The target is the RNA polymerase sigma factor CarQ from Myxococcus xanthus.

Target sequence: MERFRDGAQDAFEDLFARHAPRVQGFLARMVRNGALAEDLLQATFLSVIRSRGRYEPGTRFIPWLMTIAANAARDALRHQRHVDAYASREDTATPASAAPDDSDPSLRRHLLDALQQLHPDHREAVVLSKVEGWSFEEIGALRGISPGAARLRAHRGYEKLRELLGELELEVAR

Starting minibinder sequence: MNKFDKFFLKYLREMREYVRLYKKVEKVLSKGGSDEKLYKKFNKAYKRFKKARKKFDEILEED

A model of the two together, with the target as the first chain:
Amino acid sequence: MERFRDGAQDAFEDLFARHAPRVQGFLARMVRNGALAEDLLQATFLSVIRSRGRYEPGTRFIPWLMTIAANAARDALRHQRHVDAYASREDTATPASAAPDDSDPSLRRHLLDALQQLHPDHREAVVLSKVEGWSFEEIGALRGISPGAARLRAHRGYEKLRELLGELELEVAR
Amino acid sequence: MNKFDKFFLKYLREMREYVRLYKKVEKVLSKGGSDEKLYKKFNKAYKRFKKARKKFDEILEED
Repeated sequence: MERFRDGAQDAFEDLFARHAPRVQGFLARMVRNGALAEDLLQATFLSVIRSRGRYEPGTRFIPWLMTIAANAARDALRHQRHVDAYASREDTATPASAAPDDSDPSLRRHLLDALQQLHPDHREAVVLSKVEGWSFEEIGALRGISPGAARLRAHRGYEKLRELLGELELEVAR
Repeated sequence: MNKFDKFFLKYLREMREYVRLYKKVEKVLSKGGSDEKLYKKFNKAYKRFKKARKKFDEILEED
């Protein structure tokens, strides 16, 4: 961040290249539409540029970056709810991240689809806690709720995931 | 890869293999046939699938 202040556009490009895949992965878990996820990625890094003078020394960069991304996703999900009330449209083009033998793009799509079936607040708590490693204190601080309330949101998301998997297992057993 | 993705994808992969074999067993049985090698493969896939589900549930319960 300090080199960023000194007009080092190379420093921004380095931050983007280093962290964009992580932010994209988070956004892909939060929103259904791949084009929307790309727009939110760009909006997140534009907010980083705009906020560079407000970055507090001693604050860890990744939690700060993810806070910006989480807020962008939340705002988009609230807006999407209003848009869905007037028009029904779905763009399903989703970037696939392929890893060697264990990362089948179709399986990753199913993982993302399962997360999309969670309530947005519960989905956020699940992803921040299980994927990003946040404590419930940190999630609570992000949303102005107690750590216990943040834990309940995550627990409700876990319960829904187990329910969805249980329903699938019962269908197969028939 | 983080633990959530790792064990969720493992579960989904094992479930897909279990379902694939389930459908093959169903086809053999519907024709009045028998295939002991297929049944052994199916039973092993079922055990791996249940183990993967248990591990994913444990990951969800970790704080």

All structures and binding outcomes here are computed predictions, not measurements.

Problem, round 1: Does Arg53Lys, in the binder's second helix, weaken binding?

Solution: No, predicted binding looks unaffected. Lysine keeps arginine's salt bridge to target Glu169 but gives up its packing against target Leu165, so one positive side chain seems able to stand in for another. The starting design remains the parent, the best design so far, on which the next replacement is made.

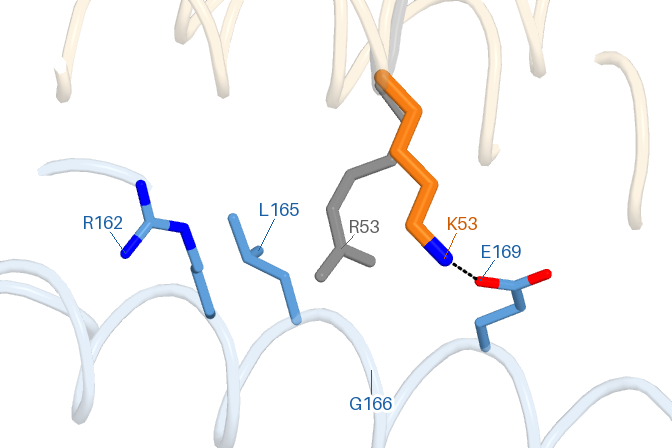
Arg53Lys is shown with the old side chain in gray, the new one in orange, and target Arg162, Leu165, Gly166 and Glu169 in blue. Each close-up shows one of several predicted models, with close polar atoms joined by dashes; the text counts only contacts that most of the models share.

Problem, round 2: Is the Leu12Ile variant worth synthesizing if the goal is tighter binding?

Solution: Probably not; modelled binding looks unchanged. In the binder's first helix, Leu12 lies against target Leu107, His110 and Leu111. Isoleucine, equally hydrophobic but differently branched, lets go of target Leu111, which binder Phe4 and Asp5 now touch instead. The parent stays.

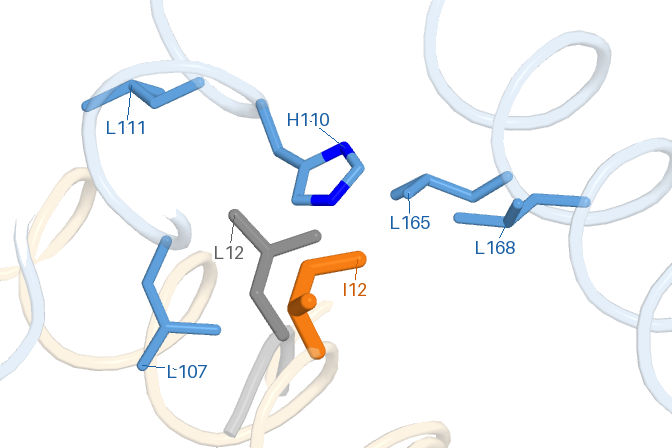
Leu12Ile is shown beside target Leu107, His110 and Leu111.

Problem, round 3: Is Tyr11Thr + Arg13Gln + Met15Phe likely to gain or lose affinity?

Solution: It is predicted to gain, and becomes the parent. Binder Phe15 keeps methionine's contact with target Leu168 and extends to Val172. Binder Thr11 still touches target Leu165 but loses tyrosine's hydrogen bond to Glu169, which binder Tyr46 takes over. Glutamine, like the arginine before it, rests on target Leu107. Broader hydrophobic coverage by the new ring may help, though no replacement can be credited alone.

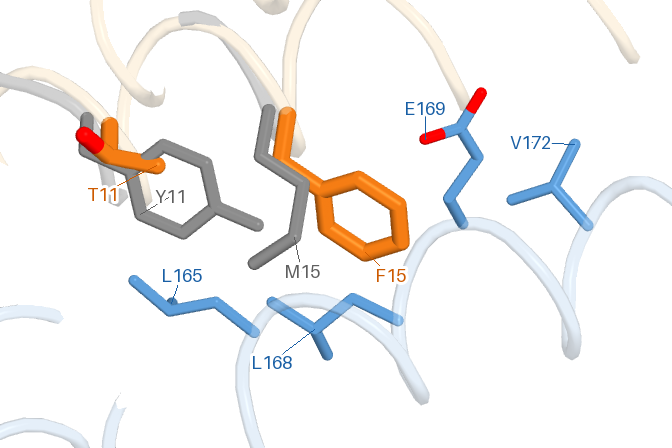
Met15Phe and Tyr11Thr appear with target Leu165, Leu168, Glu169 and Val172.

Problem, round 4: Gain, loss or no change from Leu60Tyr?

Solution: A large predicted loss. Near the end of the second helix, binder Leu60 nestles against target Tyr158 and Arg162 and makes a backbone hydrogen bond to target Lys130. The variant cannot be placed reliably on the target, perhaps because a long, rigid ring does not fit where leucine does. The parent is kept.

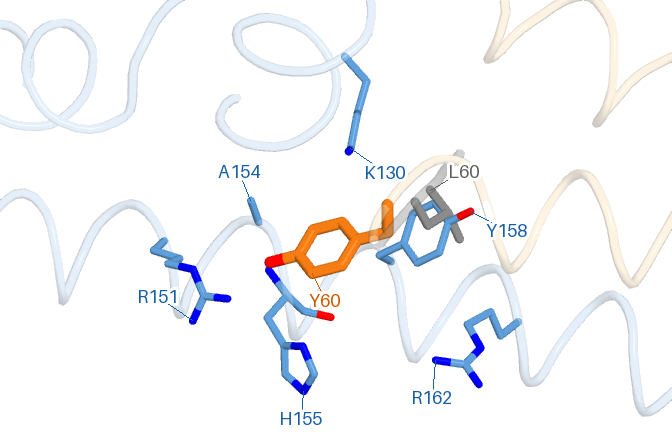
Leu60Tyr is drawn among target Lys130, His155, Tyr158 and Arg162.

Problem, round 5: What is the impact of Arg53Phe on binding strength?

Solution: Computed binding strength increases. The salt bridge to target Glu169 goes, but the ring keeps contact with target Leu165 and spreads over Arg162 and Gly166, while binder Tyr46 settles against target Glu169. Glycine leaves a shallow hollow on a helix, which plausibly suits a flat aromatic group. The replacement is carried forward.

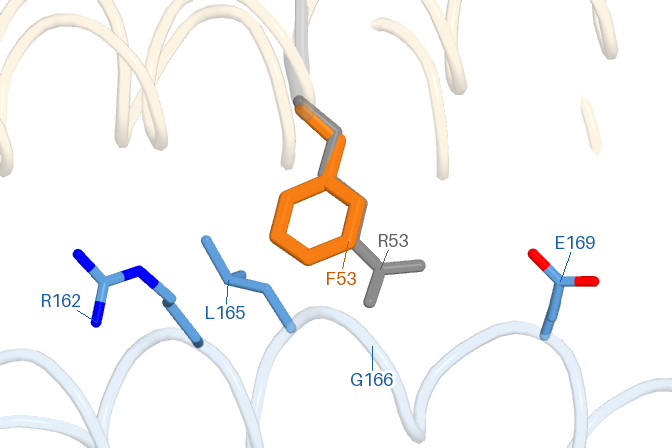
Arg53Phe is shown with target Arg162, Leu165, Gly166 and Glu169.

Problem, round 6: Would one anticipate Phe8Tyr to bind less well than the parent?

Solution: No; slightly better binding is predicted. The first-helix ring still lies against target Leu111, Ala114 and Leu165, and now both touches and hydrogen-bonds to target His110. The added hydroxyl seems to find a polar partner at the edge of a hydrophobic patch. Tyr8 joins the parent.

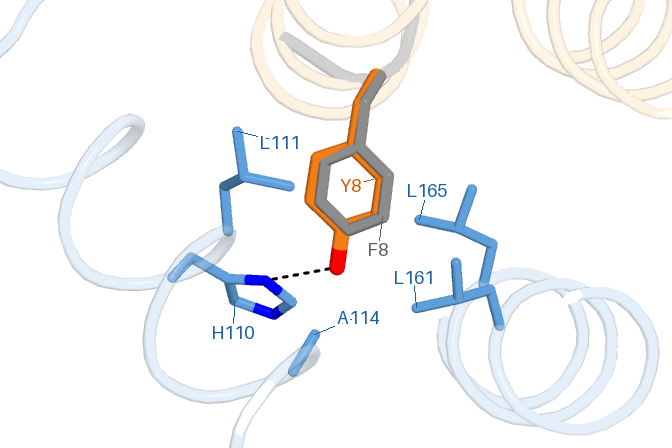
Phe8Tyr appears beside target His110, Leu111, Ala114 and Leu165.

Problem, round 7: Does Leu9Tyr + Phe15Leu + Tyr22His weaken binding?

Solution: Yes, it is predicted to, so the parent stands. Binder Tyr9 adds a contact with target Ser103, and binder His22 a hydrogen bond to the backbone of target Val172, but binder Leu15 falls short of that valine. Binder Arg16 also loses its salt bridge to target Asp104, and binder Tyr46 its hydrogen bond to target Glu169. The smaller side chain at binder position 15 is a plausible but unproven cause.

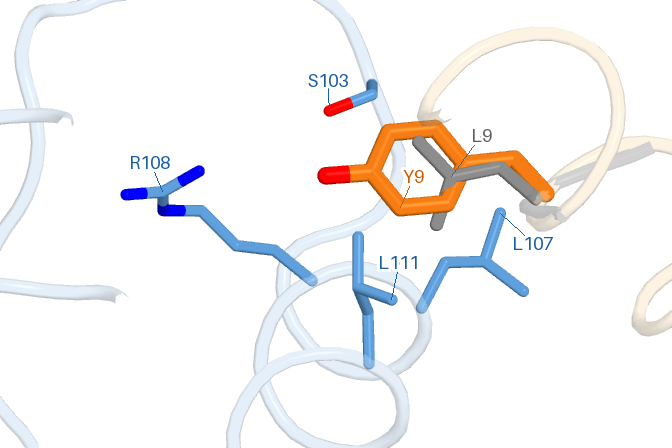
Leu9Tyr is drawn with target Ser103, Leu107, Arg108 and Leu111.

Problem, round 8: On the present parent, is Leu12Ile worth synthesizing for tighter binding?

Solution: Yes, likely worth it, as modelled binding improves, and Ile12 is adopted. Both side chains touch target Leu107 and His110, and binder Gln13 regains its contact with that leucine, which hardly explains the gain. The same replacement is neutral in round 2, so its value appears to depend on the surrounding sequence.

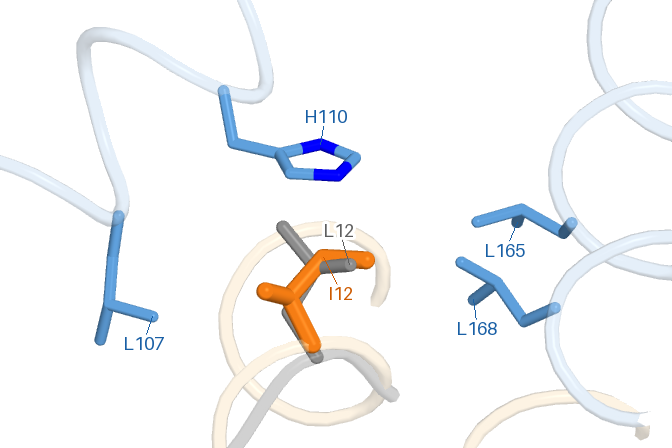
Leu12Ile is shown among target Leu107, His110, Leu165 and Leu168.

Problem, round 9: Is Leu9Tyr + Tyr18Trp + Val19Ala likely to gain or lose affinity?

Solution: A slight gain is predicted, and all three enter the parent. Binder Tyr9 keeps leucine's contacts with target Leu107 and Leu111 and adds Arg108. Binder Trp18 extends from target Val172 to Glu169, and binder Ala19 sits against target Val172, which the old side chain only grazes. The larger rings may cover more surface, but their separate effects are unknown.

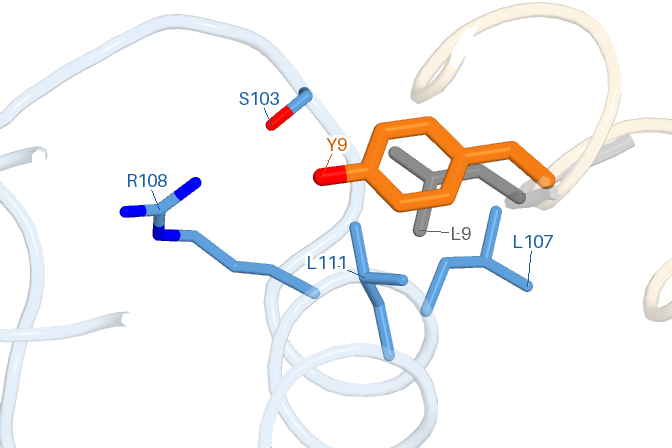
Leu9Tyr appears next to target Ser103, Leu107, Arg108 and Leu111.

Problem, round 10: Gain, loss or no change from Asp57Tyr?

Solution: A large computed loss, leaving the parent in place. In the second helix, binder Asp57 leans on target Arg162 and forms a salt bridge with it. With tyrosine, no dependable binding arrangement emerges. Either lost charge or added bulk could matter, and this round cannot separate them.

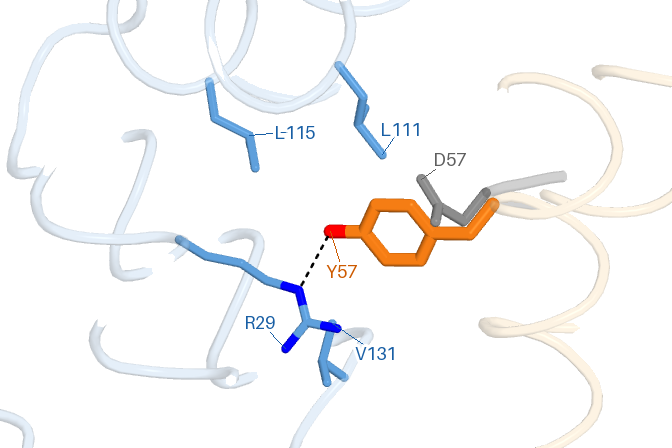
Asp57Tyr is shown with the parent overlaid on the variant's pose, near target Arg29, Leu111, Leu115 and Val131.

Problem, round 11: How does Phe53Asp affect binding strength?

Solution: Predicted binding strength falls sharply, and the parent is retained. The ring covering target Arg162, Leu165 and Gly166 is gone, and the binder's placement becomes uncertain. Phenylalanine, arginine and lysine all offer sizeable nonpolar surface here, whereas aspartate offers little and may be repelled by target Glu169.

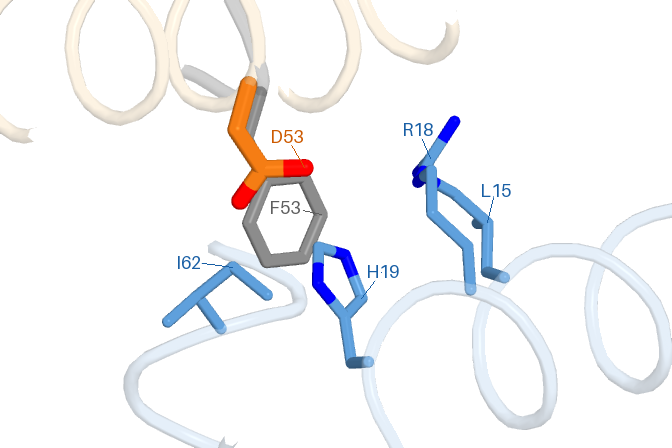
Phe53Asp is shown with the parent overlaid on the variant's pose, near target Leu15, Arg18, His19 and Ile62.

Problem, round 12: Would one anticipate Ile12Leu + Phe49Val + Asp57Tyr to bind less well than the parent?

Solution: Yes, far weaker binding is predicted, and none is kept. Binder Leu12 preserves isoleucine's contacts. Binder Val49 meets target Val172, whereas phenylalanine only brushes target Leu165 and Glu169. Binder Tyr57 still touches target Arg162 but trades the salt bridge for a hydrogen bond to target Glu169. Meanwhile, binder Trp18 parts from target Glu169, and binder Ala19 and Tyr22 from target Val172. Round 10 makes Asp57Tyr the leading suspect.

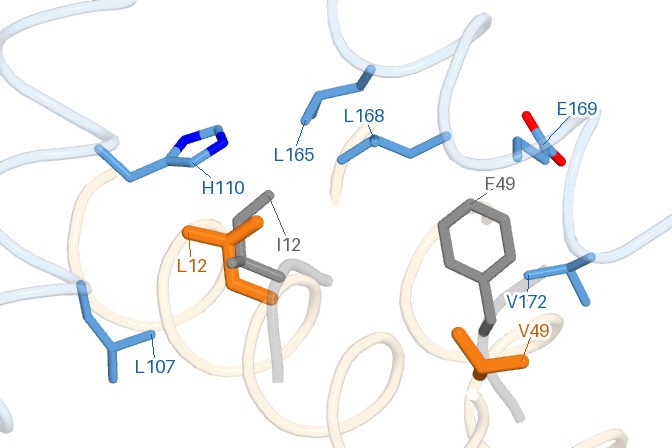
Ile12Leu and Phe49Val appear with target Leu107, His110, Leu165, Glu169 and Val172.

Problem, round 13: Does Arg16Pro + Leu60Gln + Asp63Gln weaken binding?

Solution: Yes, predicted binding is much weaker, and the modelled complex is unreliable. In the parent, which stays, binder Arg16 hydrogen-bonds to target Ser106, binder Leu60 lies against target Tyr158, and binder Asp63 has no lasting partner. Proline may disrupt the first helix, and glutamine may be too polar to replace leucine, but neither is tested alone.

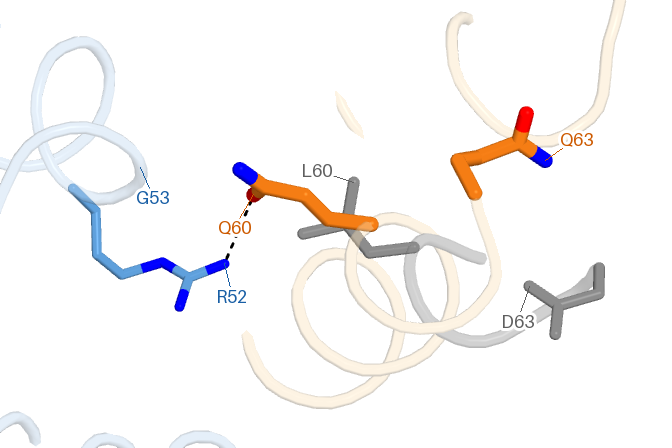
Leu60Gln and Asp63Gln are shown with the parent overlaid on the variant's pose, near target Arg52 and Gly53.

Problem, round 14: Is Phe4Asp + Phe53Val + Leu60Phe worth synthesizing for tighter binding?

Solution: No, it is expected to bind far worse, and is set aside. No trustworthy pose is found. In the parent, binder Phe4 fits among target Leu111, Val126, Lys130, Val131 and Leu161, a largely hydrophobic pocket where a carboxylate would probably be costly. The other replacements shrink the side chain over target Gly166 and enlarge the one beside target Tyr158, so the blame may be shared.

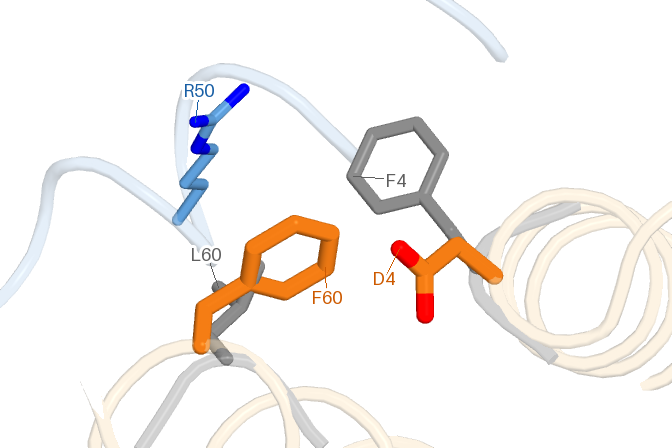
Phe4Asp and Leu60Phe are shown with the parent overlaid on the variant's pose, near target Arg50.

Problem, round 15: What does Asp5Phe + Arg16Phe + Leu60Met do to binding strength?

Solution: Modelled binding strength drops steeply, so the parent is unchanged. Binder Phe5 adds contacts with target Pro100, Asp101 and Val131 but forfeits aspartate's salt bridge to target Arg29. Binder Phe16 loses the hydrogen bond to target Ser106 and merely skims His110. Methionine preserves leucine's contacts, while binder Phe4 slips off target Val126 and binder Tyr8 off target Ala114. The added contacts apparently cannot make up for those lost.

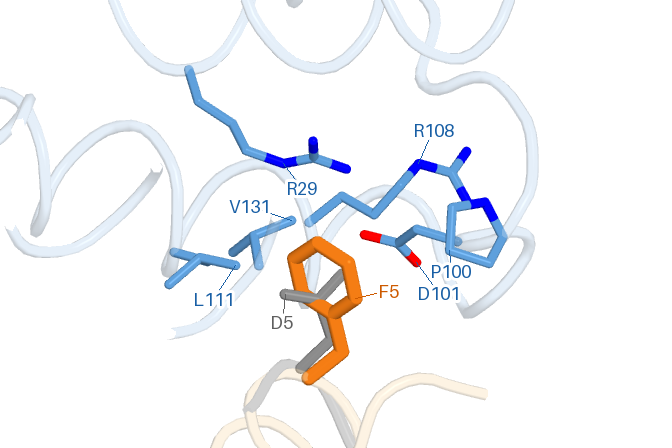
Asp5Phe is drawn among target Arg29, Pro100, Asp101, Leu111 and Val131.

Problem, round 16: Is Tyr8Ile + Phe15Ile + Asp63Glu likely to gain or lose affinity?

Solution: It is predicted to lose a great deal, and the parent stays. The variant's position on the target is doubtful. Isoleucines replace the ring that hydrogen-bonds to target His110 and the ring spanning target Leu168 and Val172. Their shorter reach probably matters more than the conservative change at the binder's tail, although the effects are not separated.

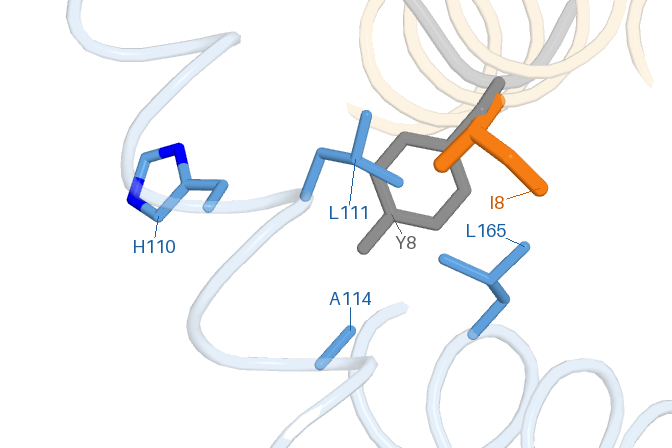
Tyr8Ile appears with target His110, Leu111, Ala114 and Leu165.

Problem, round 17: Gain, loss or no change from Asn2Ser + Glu17Lys + Phe53Arg?

Solution: No appreciable change is predicted, and the parent is kept. Binder Arg53 leaves target Gly166 but still touches Leu165, restores the salt bridge to target Glu169 and hydrogen-bonds to the backbone of target Arg162. Binder Ser2 touches target Val131, and binder Lys17 makes no stable contact. Round 5 would suggest a loss, so the other replacements, or a new salt bridge from binder Asp63 to target Lys130, may compensate.

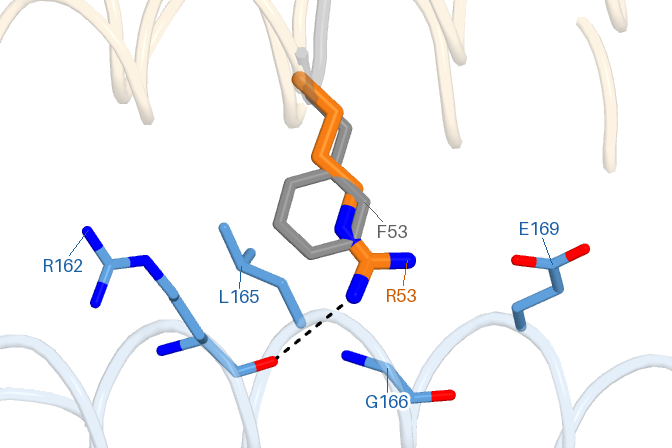
Phe53Arg is shown beside target Arg162, Leu165, Gly166 and Glu169.

Problem, round 18: Would one anticipate Asn2Gly + Tyr8Gln + Gln13Trp to bind less well than the parent?

Solution: Yes, much weaker binding is predicted, with no convincing placement, and the parent stands. Binder Asn2 only grazes the target and binder Gln13 rests on target Leu107, whereas binder Tyr8 covers target Leu111, Ala114 and Leu165. Putting polar glutamine on that hydrophobic patch is a likely cause, though glycine's flexibility or tryptophan's bulk could contribute.

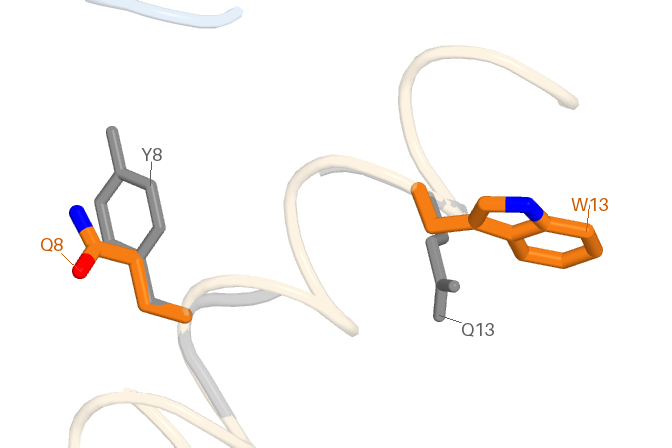
Tyr8Gln and Gln13Trp are shown with the parent overlaid on the variant's pose, with no target residue near enough to draw.

Problem, round 19: Does Leu29Lys + Asp57Ser + Ile59Val weaken binding?

Solution: No, it strengthens predicted binding, and all three are adopted. Binder position 29 has no persistent target contact before or after, and binder Val59 keeps the backbone hydrogen bond to target Lys130. Binder Ser57 only brushes target Arg162, which loses its salt bridges to binder positions 57 and 61. These contacts do not explain the gain. They do suggest that tyrosine's bulk, more than the missing charge, is the trouble in round 10.

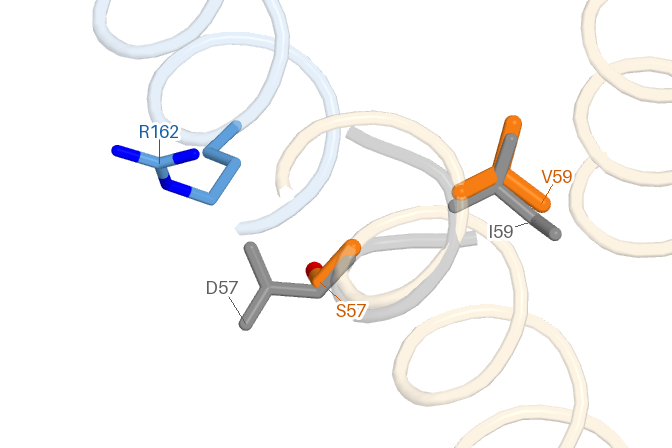
Asp57Ser and Ile59Val are drawn with target Arg162.

This variant is the best design overall, with a confidently modelled interface and far better predicted binding than the starting design.

Final sequence: MNKFDKFYYKTIQEFREWARLYKKVEKVKSKGGSDEKLYKKFNKAYKRFKKAFKKFSEVLEED

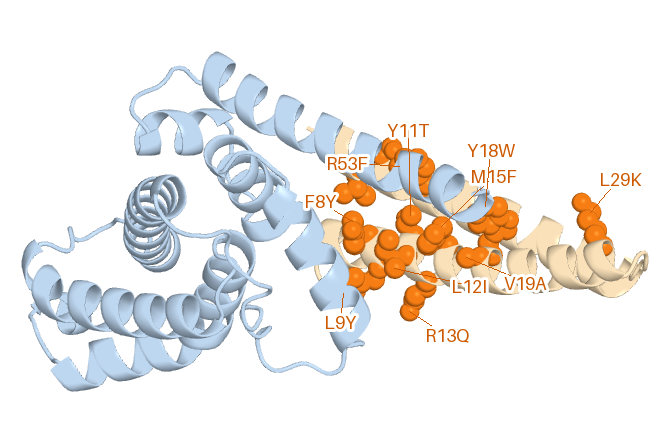
The whole final complex is shown with the target in pale blue, the binder in pale orange, and side chains that differ from the start as orange spheres.

The predictions favor a binder whose first helix lays a largely aromatic face along CarQ's hydrophobic surface. Binder Phe4 occupies the pocket around target Val126 and Leu161, and binder Tyr8 combines packing with a hydrogen bond to target His110. Binder Tyr9 and Ile12 cover target Leu107, with isoleucine's advantage depending on context, while binder Phe15, Trp18, Ala19 and Tyr22 gather around target Val172. Polar links accompany this face, from binder Asp5 to target Arg29 and from binder Arg16 to target Ser106.

On the second helix, they favor phenylalanine at binder position 53, over target Gly166, with arginine comparable in one combination. Leucine suits binder position 60, beside target Tyr158, and a small polar side chain suits binder position 57. Binder Phe56 covers target Leu161 and Leu165, binder Tyr46 and Lys50 pair with target Glu169, and backbone groups near the binder's end hold target Lys130.

The clearest things to avoid, each predicted to be very costly alone, are aspartate at binder position 53 and tyrosine at 57 or 60. Less certainly, since the evidence comes from combined replacements, the predictions also disfavor removing the rings at binder positions 4, 8 and 15, putting proline in the first helix, and trading the polar links at binder positions 5 and 16 for hydrophobic bulk.